Nanobody design against TtuA

The target is the HTH-type transcriptional regulator TtuA from Rhizobiaceae.

Target sequence: MSDRFEALQALVTVVSEGGFSAGAKRLGIAKSAVSRRIRDLEDRLGARLFDRTTRRIQLTESGRALHERAVALLAALEEAEEAASSASGELKGSIRVAAPVSFAVHC

Starting nanobody, numbered sequentially along the chain: QVQLVESGGSLVQPGGSLRLSCAASGRTSDLKVMGWFRQAPGKEREFVAAIVLGQGVPNYADSAKGRFTLSRDNTKNTVYLQMNSLKPDDTAVYYCAAAERFSYRFRPRNFDYWGQGTQVTVSS

In silico complex, binder last:
């Protein structure tokens, strides 16, 4: 349940890196874990996302359709997290950065 | 080291079409994504379209969807931006950009290499 975004991230990373091994290295996890995240996603969707009959990874039609939406979803998540961080009030403290006029002179 | 060279910018009338191209040269084997940004006078550089090179999967800004088509020629390390139904608001310098690492958000800071730009002007 809580792994849905991790599965999408695995999909996108395997595609951008060009393989399961390279994707696993980028994600900092075992290749078997990447494979399991993708398989679990395929099982949940009832559709293959990769064609595994060739030496090179190939997205299926479902895989291409999902990949496009997965990039948008992950981007929206990052945007939402950034917006929430900006609304926290920690950014209001930028007065401390501007208060030391002597620092600005050194620059 | 990667060099990007854009071409195809021109003056066109509203409703017209234009095709931009960007050729990548140098050490291109590490590139993961190529795409296009644009910058109108007095505005920040904004994303237009990008393509994941390995699988040829394009992504578009909302302003480009339905009017622009991004494609690539793997044998030439070249990407093309077909722009249809052009409007005055599309007037800008168009920049080719490329990155060695994929990012979910297509922001200028996520791209490692940039071309010098090609001017597109849409005016009657």
């Amino acid at each position: 349940m809580s792994d849905r975004f991790e599965a999408l991230q695995a999909l996108v990373t395997v595609v951008s890196e060009g393989g399961f091994s390279a994707g696993a290295k980028r994600l900092g996890i075992a290749k078997s874990a990447v494979s399991r995240r993708i398989r679990d996603l395929e099982d949940r969707l009832g559709a293959r996302l990769f064609d595994r009959t060739t030496r090179r990874i190939q997205l299926t039609e479902s895989g291409r359709a999902l990949h496009e939406r997965a990039v948008a979803l992950l981007a929206a998540l990052e945007e939402a997290e950034e917006a929430a961080s900006s609304a926290s009030g920690e950014l209001k403290g930028s007065i401390r950065v501007a208060a030391p006029v002597s620092f600005a002179v050194h620059c | 080291q990667v060099q990007l060279v854009e071409s195809g910018g021109s003056l066109v009338q509203p409703g017209g079409s234009l095709r931009l191209s960007c050729a990548a040269s140098g050490r291109t084997s590490d590139l993961k994504v190529m795409g296009w940004f644009r910058q109108a006078p007095g505005k920040e550089r904004e994303f237009v379209a990008a393509i994941v090179l390995g699988q040829g999967v394009p992504n578009y800004a909302d302003s480009a969807k339905g009017r622009f088509t991004l494609s690539r020629d793997n044998t030439k390390n070249t990407v093309y931006l077909q722009m249809n139904s052009l409007k005055p608001d599309d007037t800008a310098v168009y920049y080719c950009a490329a990155a060695e690492r994929f990012s979910y958000r297509f922001r200028p800071r996520n791209f490692d290499y940039w071309g010098q730009g090609t001017q597109v002007t849409v005016s009657s």

All structures and binding effects described here are computed predictions, not measurements.

1. Q: What does V57A+R101E do, given that the nanobody's V57 (CDR2) touches target H67 and its R101 (CDR3) lies against the like-charged target R26? A: The pair is expected to hurt. A57 meets target R64, and E101 forms a salt bridge with R26 but sits near target E17. The pose shifts and nanobody Q55 loses its hydrogen bonds to the target's I57 and L59 backbone, which may explain the cost.

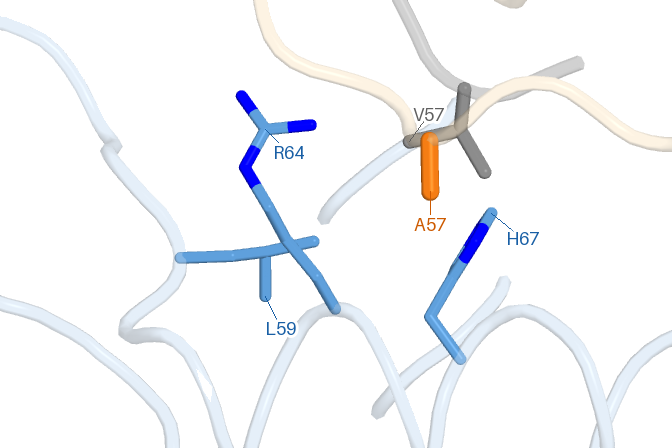
V57A near target L59, R64 and H67, with the old side chain gray, the new one orange and target residues blue. These views use one predicted model apiece and draw its polar contacts as dashes; some don't hold up in repeat predictions, and the text doesn't count them.

2. Q: CDR3's R105 rests on target A75 and forms salt bridges with E78 and E82, so how does R105P fare? A: It is predicted to be very harmful, and no reliable pose emerges. Proline restricts the backbone and may distort the loop.

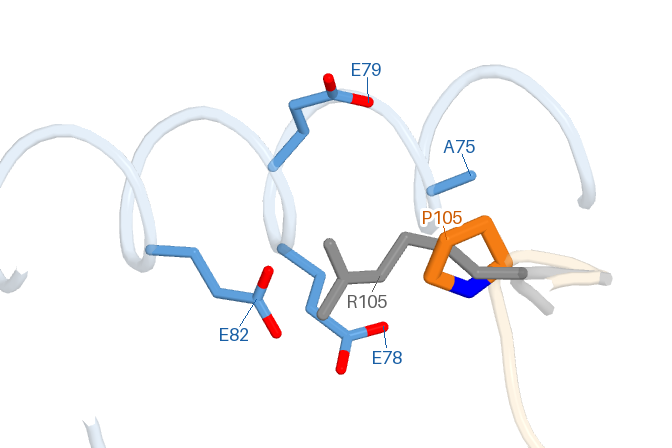
R105P beside target A75, E78, E79 and E82.

3. Q: What follows from F106Y, which adds a hydroxyl to a CDR3 ring lying on target V71? A: It is expected to hurt badly. The pose moves and Y106 keeps no stable contact, perhaps because the hydroxyl fits poorly in this nonpolar spot.

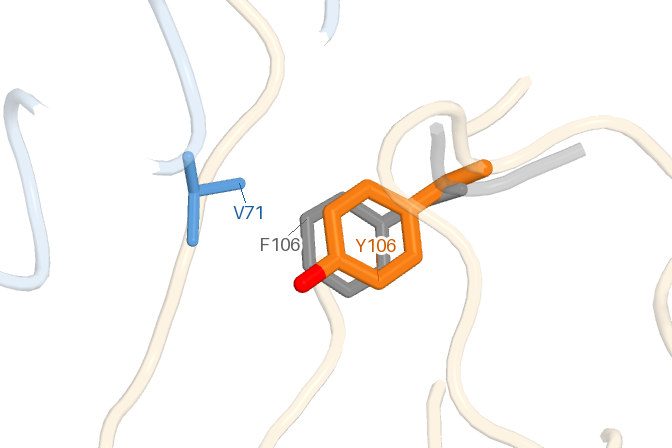
F106Y with target V71.

4. Q: What about R101E alone, replacing the arginine next to target R26? A: This is expected to help, and it becomes the running best. E101 pairs with R26, so attraction probably replaces repulsion. Nanobody V52 also reaches target V15, and nanobody R107 pairs with target E82.

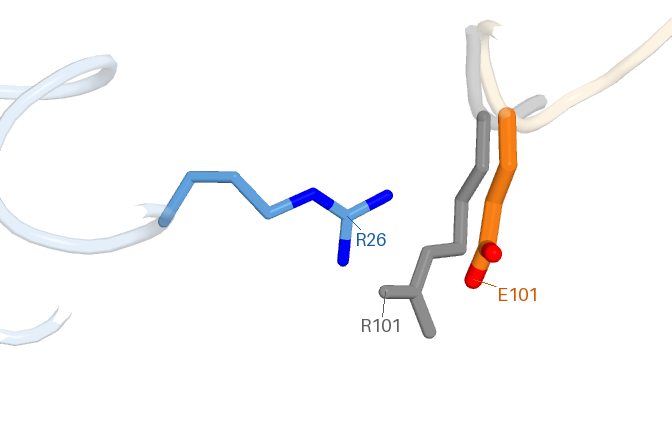
R101E with target R26.

5. Q: How does Y104D+R105K fare in CDR3, where Y104 hydrogen-bonds to target Q9 and covers V12, L74, A75 and E78, and R105 pairs with target E78 and E82? A: The design is predicted to be very harmful to binding, with no dependable pose. Lysine keeps the charge, making the lost ring a plausible cause, though the two effects are not separated.

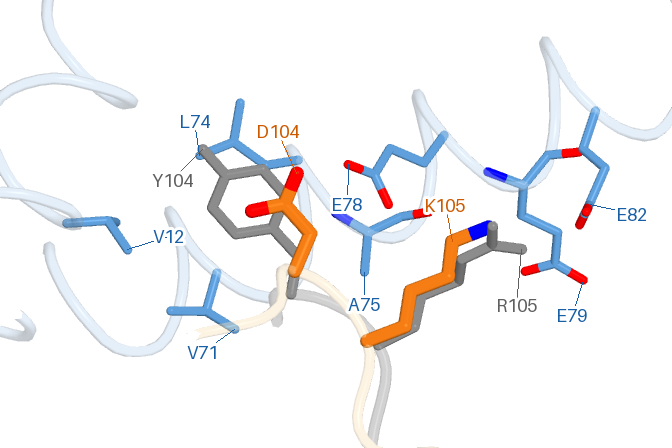
Y104D+R105K laid onto the earlier pose, near target V12, L74, A75, E78 and E82.

6. Q: In CDR2, V52 and Q55 touch target V15, and Q55 hydrogen-bonds with target I57, L59 and R64, so what does V52T+Q55L do? A: The pair is predicted to be helpful and joins the running best. T52 touches target V15 and S16, while L55 lies on V15, G18 and I57 and makes a backbone hydrogen bond with V15. Framework K65 also pairs with target E68. Leucine plausibly suits this nonpolar patch, but neither substitution is tested alone.

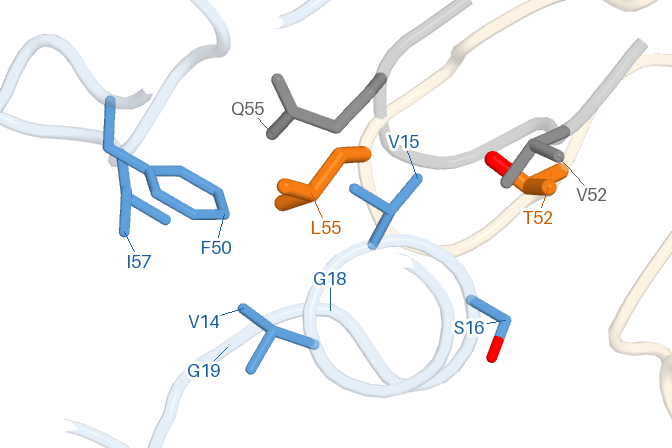
V52T+Q55L near target V15, S16, G18 and I57.

7. Q: What comes of V57N+R105D, with V57 now on target V15, L59 and H67, and R105 paired with target E78 and E82? A: It is expected to hurt greatly. N57 gains hydrogen bonds to target R64 and H67 but leaves V15, and D105 puts a negative charge near E78. That repulsion may contribute.

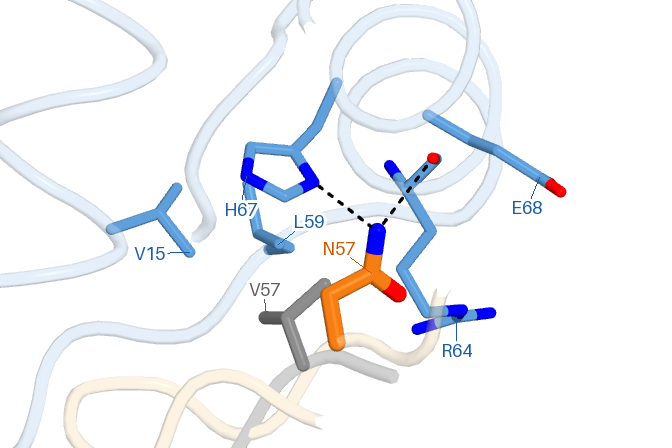
V57N near target V15, L59, R64 and H67.

8. Q: How does V57A alone affect the running best, whose valine touches target V15, L59 and H67? A: It is predicted to be harmless, but is not kept. A57 retains only H67, while nanobody L55 gains target F50 and nanobody Y60 hydrogen-bonds to target E68. These contacts may compensate.

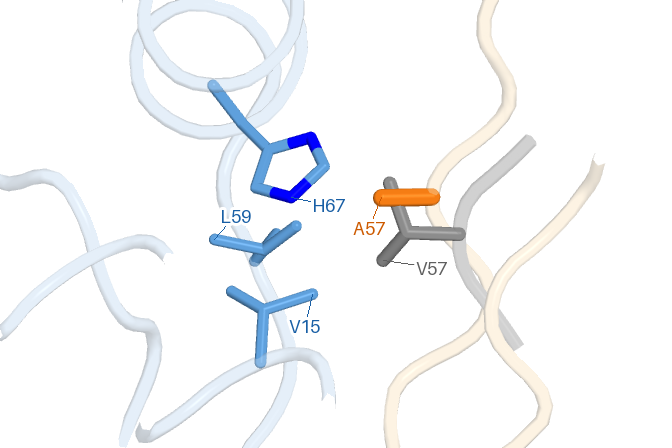
V57A with target V15, L59 and H67.

9. Q: What does L55R+R105L do, with L55 on target V15, G18 and I57, and R105 against the target's glutamates? A: Severe harm is predicted, and the pose is uncertain. A charge on the nonpolar patch or a greasy side chain among acids could be responsible.

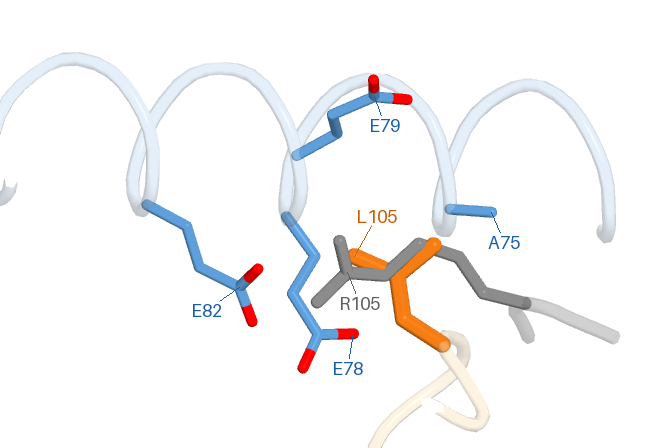
R105L near target A75, E78, E79 and E82.

10. Q: CDR3's F102 covers target V12, S16 and V71, and R105 pairs with target E78 and E82, so what about F102N+R105H? A: This is expected to hurt substantially. N102 hydrogen-bonds to S16 but leaves both valines, and H105 bonds to the target's A75 backbone without forming salt bridges. Lost nonpolar packing is a likely factor, though unproven.

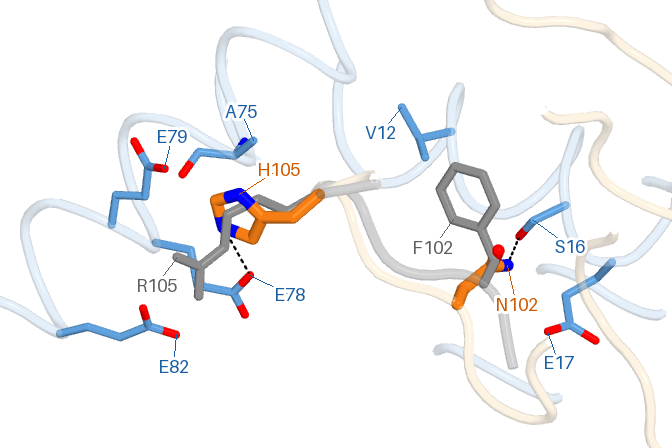
F102N+R105H near target V12, S16, A75, E78 and E82.

11. Q: How does G54R+V57T fare in CDR2, where G54 grazes target V15 through G18 and V57 touches target V15, L59 and H67? A: The pair is predicted to be harmless, leaving the running best unchanged. R54 lies along target E17 and G18 and hydrogen-bonds to the E17 backbone. T57 keeps valine's contacts, probably through its similar shape.

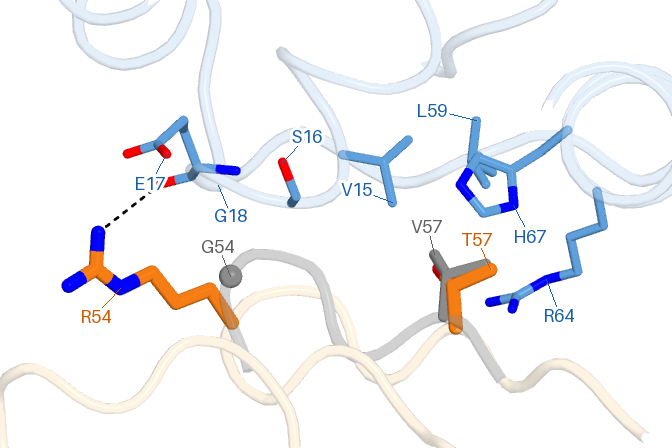
G54R+V57T near target V15, E17, G18, L59 and H67.

12. Q: What does G54A+P58T do in CDR2, where G54 skims target V15 through G18 and P58 has no lasting contact? A: It is expected to help, and both substitutions are carried forward. Neither gains a contact, and nanobody T52 loosens from target S16. The contacts do not explain the gain; a change in the loop's preferred shape is one possibility.

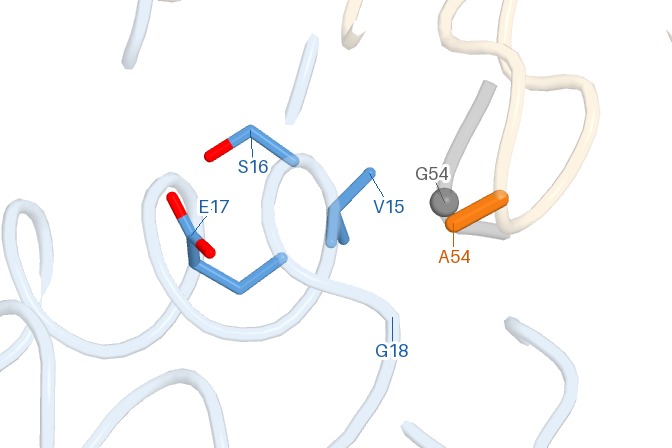
G54A beside target V15, S16, E17 and G18.

13. Q: What happens with Y104D alone, replacing the ring on target V12, L74, A75 and E78? A: It is predicted to be harmful. D104 touches target V71, L74 and A75, but loses V12 and sits near the like-charged E78. Reduced nonpolar coverage and repulsion probably both matter.

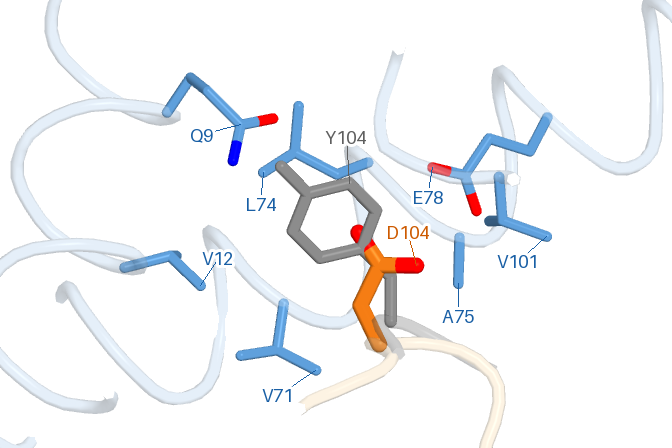
Y104D near target V12, V71, L74, A75 and E78.

14. Q: With L55 on target V15, G18 and I57, and E101 paired with target R26, how does L55M+E101Q fare? A: It is expected to make little difference and is not adopted. M55 keeps leucine's contacts and adds target F50 and Q58, while Q101 only brushes R26. Extra packing may offset the lost salt bridge, or avoiding repulsion may be enough.

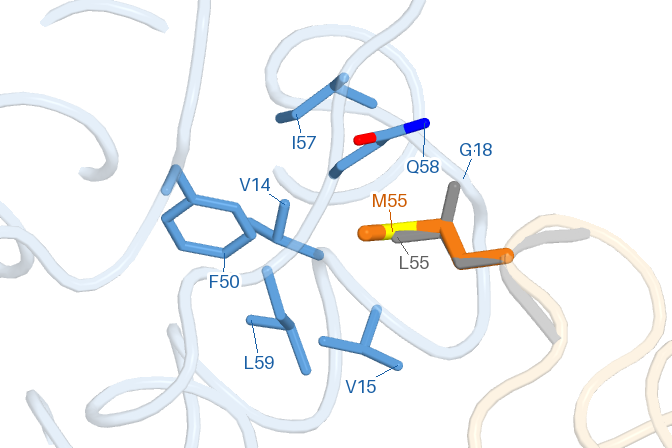
L55M near target V15, G18, F50, I57 and Q58.

15. Q: What about T52H+N59Y in CDR2, where T52 lightly touches target V15 and S16, and N59 grazes target H67, E68 and V71? A: The pair is expected to hurt severely, giving no trustworthy pose. Either larger ring might crowd the interface.

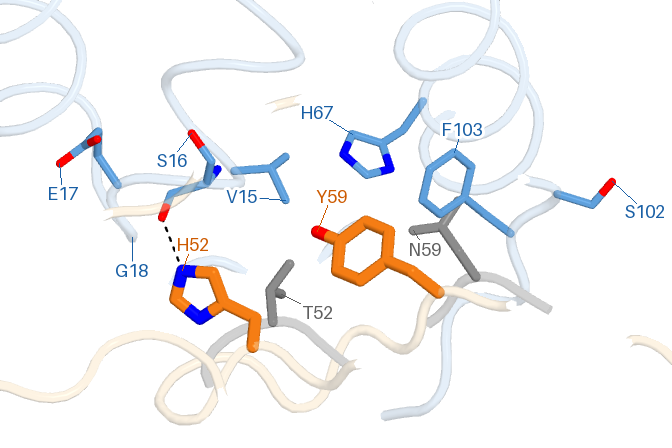
T52H+N59Y near target V15, S16 and H67.

16. Q: R105 touches target A75 and E79, pairs with E78 and E82 and lies near the like-charged R96, so what does R105S do? A: It is predicted to be harmless, and the running best keeps arginine. S105 hydrogen-bonds to E78. The salt bridges therefore seem dispensable, perhaps because serine also relieves repulsion from R96.

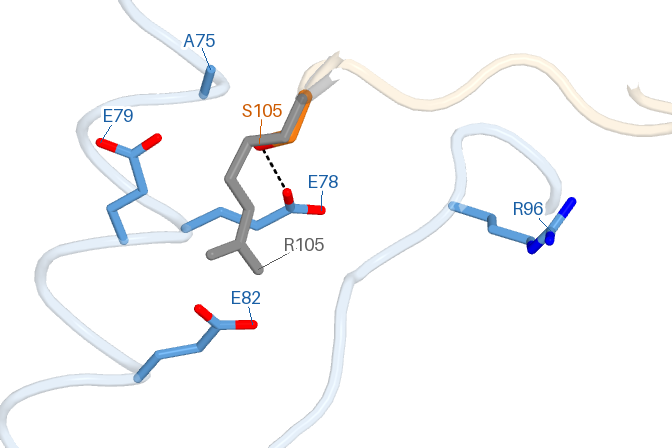
R105S with target A75, E78, E79, E82 and R96.

17. Q: How does L55E+E101W fare, with L55 on target V15, G18 and I57, and E101 paired with target R26? A: It is predicted to be very harmful. E55 loses G18, W101 rests on R26 without a salt bridge, and nanobody V57 leaves target L59. Charge on the nonpolar patch or tryptophan's bulk may be the cause.

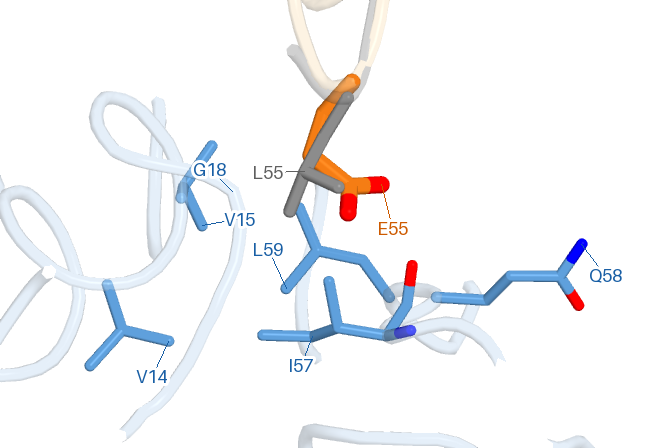
L55E near target V15, G18, I57 and L59.

The overall best is design 12, carrying V52T+G54A+Q55L+P58T+R101E. It is predicted to bind far better than the start, with a confidently modelled interface.

Final sequence: QVQLVESGGSLVQPGGSLRLSCAASGRTSDLKVMGWFRQAPGKEREFVAAITLALGVTNYADSAKGRFTLSRDNTKNTVYLQMNSLKPDDTAVYYCAAAEEFSYRFRPRNFDYWGQGTQVTVSS

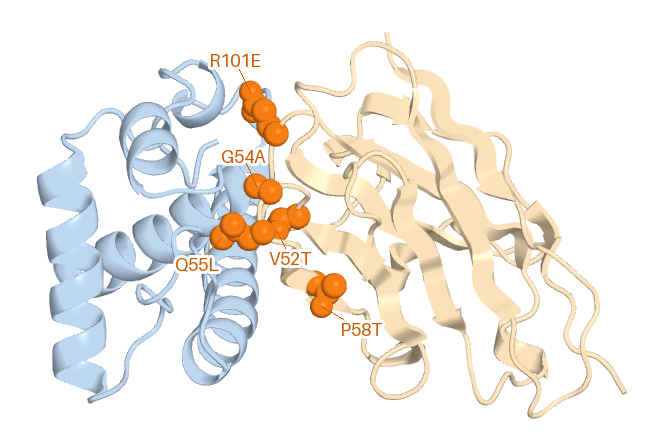
The final complex, with the target pale blue, the nanobody pale orange and side chains that differ from the start as orange spheres.

The predictions favor a binder that covers two largely nonpolar areas. CDR3's F102, Y104 and F106 lie across target V12, V71, L74 and A75, and are best kept as they are; even tyrosine at 106 is disfavored. In CDR2, position 55 suits leucine or methionine against target V15, G18 and I57, while both designs with a charge there fare badly, each alongside another substitution. Nanobody position 57 tolerates alanine or threonine once L55 is present, and A54 with T58 is favored as a pair.

Around these areas, the predictions favor glutamate over arginine at nanobody position 101, facing target R26. Further modelled salt bridges join nanobody K32 to target E17, K65 to target E68, and R107 and R109 to target E82. Nanobody position 105 accepts arginine or serine beside the target's glutamates. The predictions argue against proline at 105, against acids near target E78, and against adding rings at nanobody positions 52 and 59 together.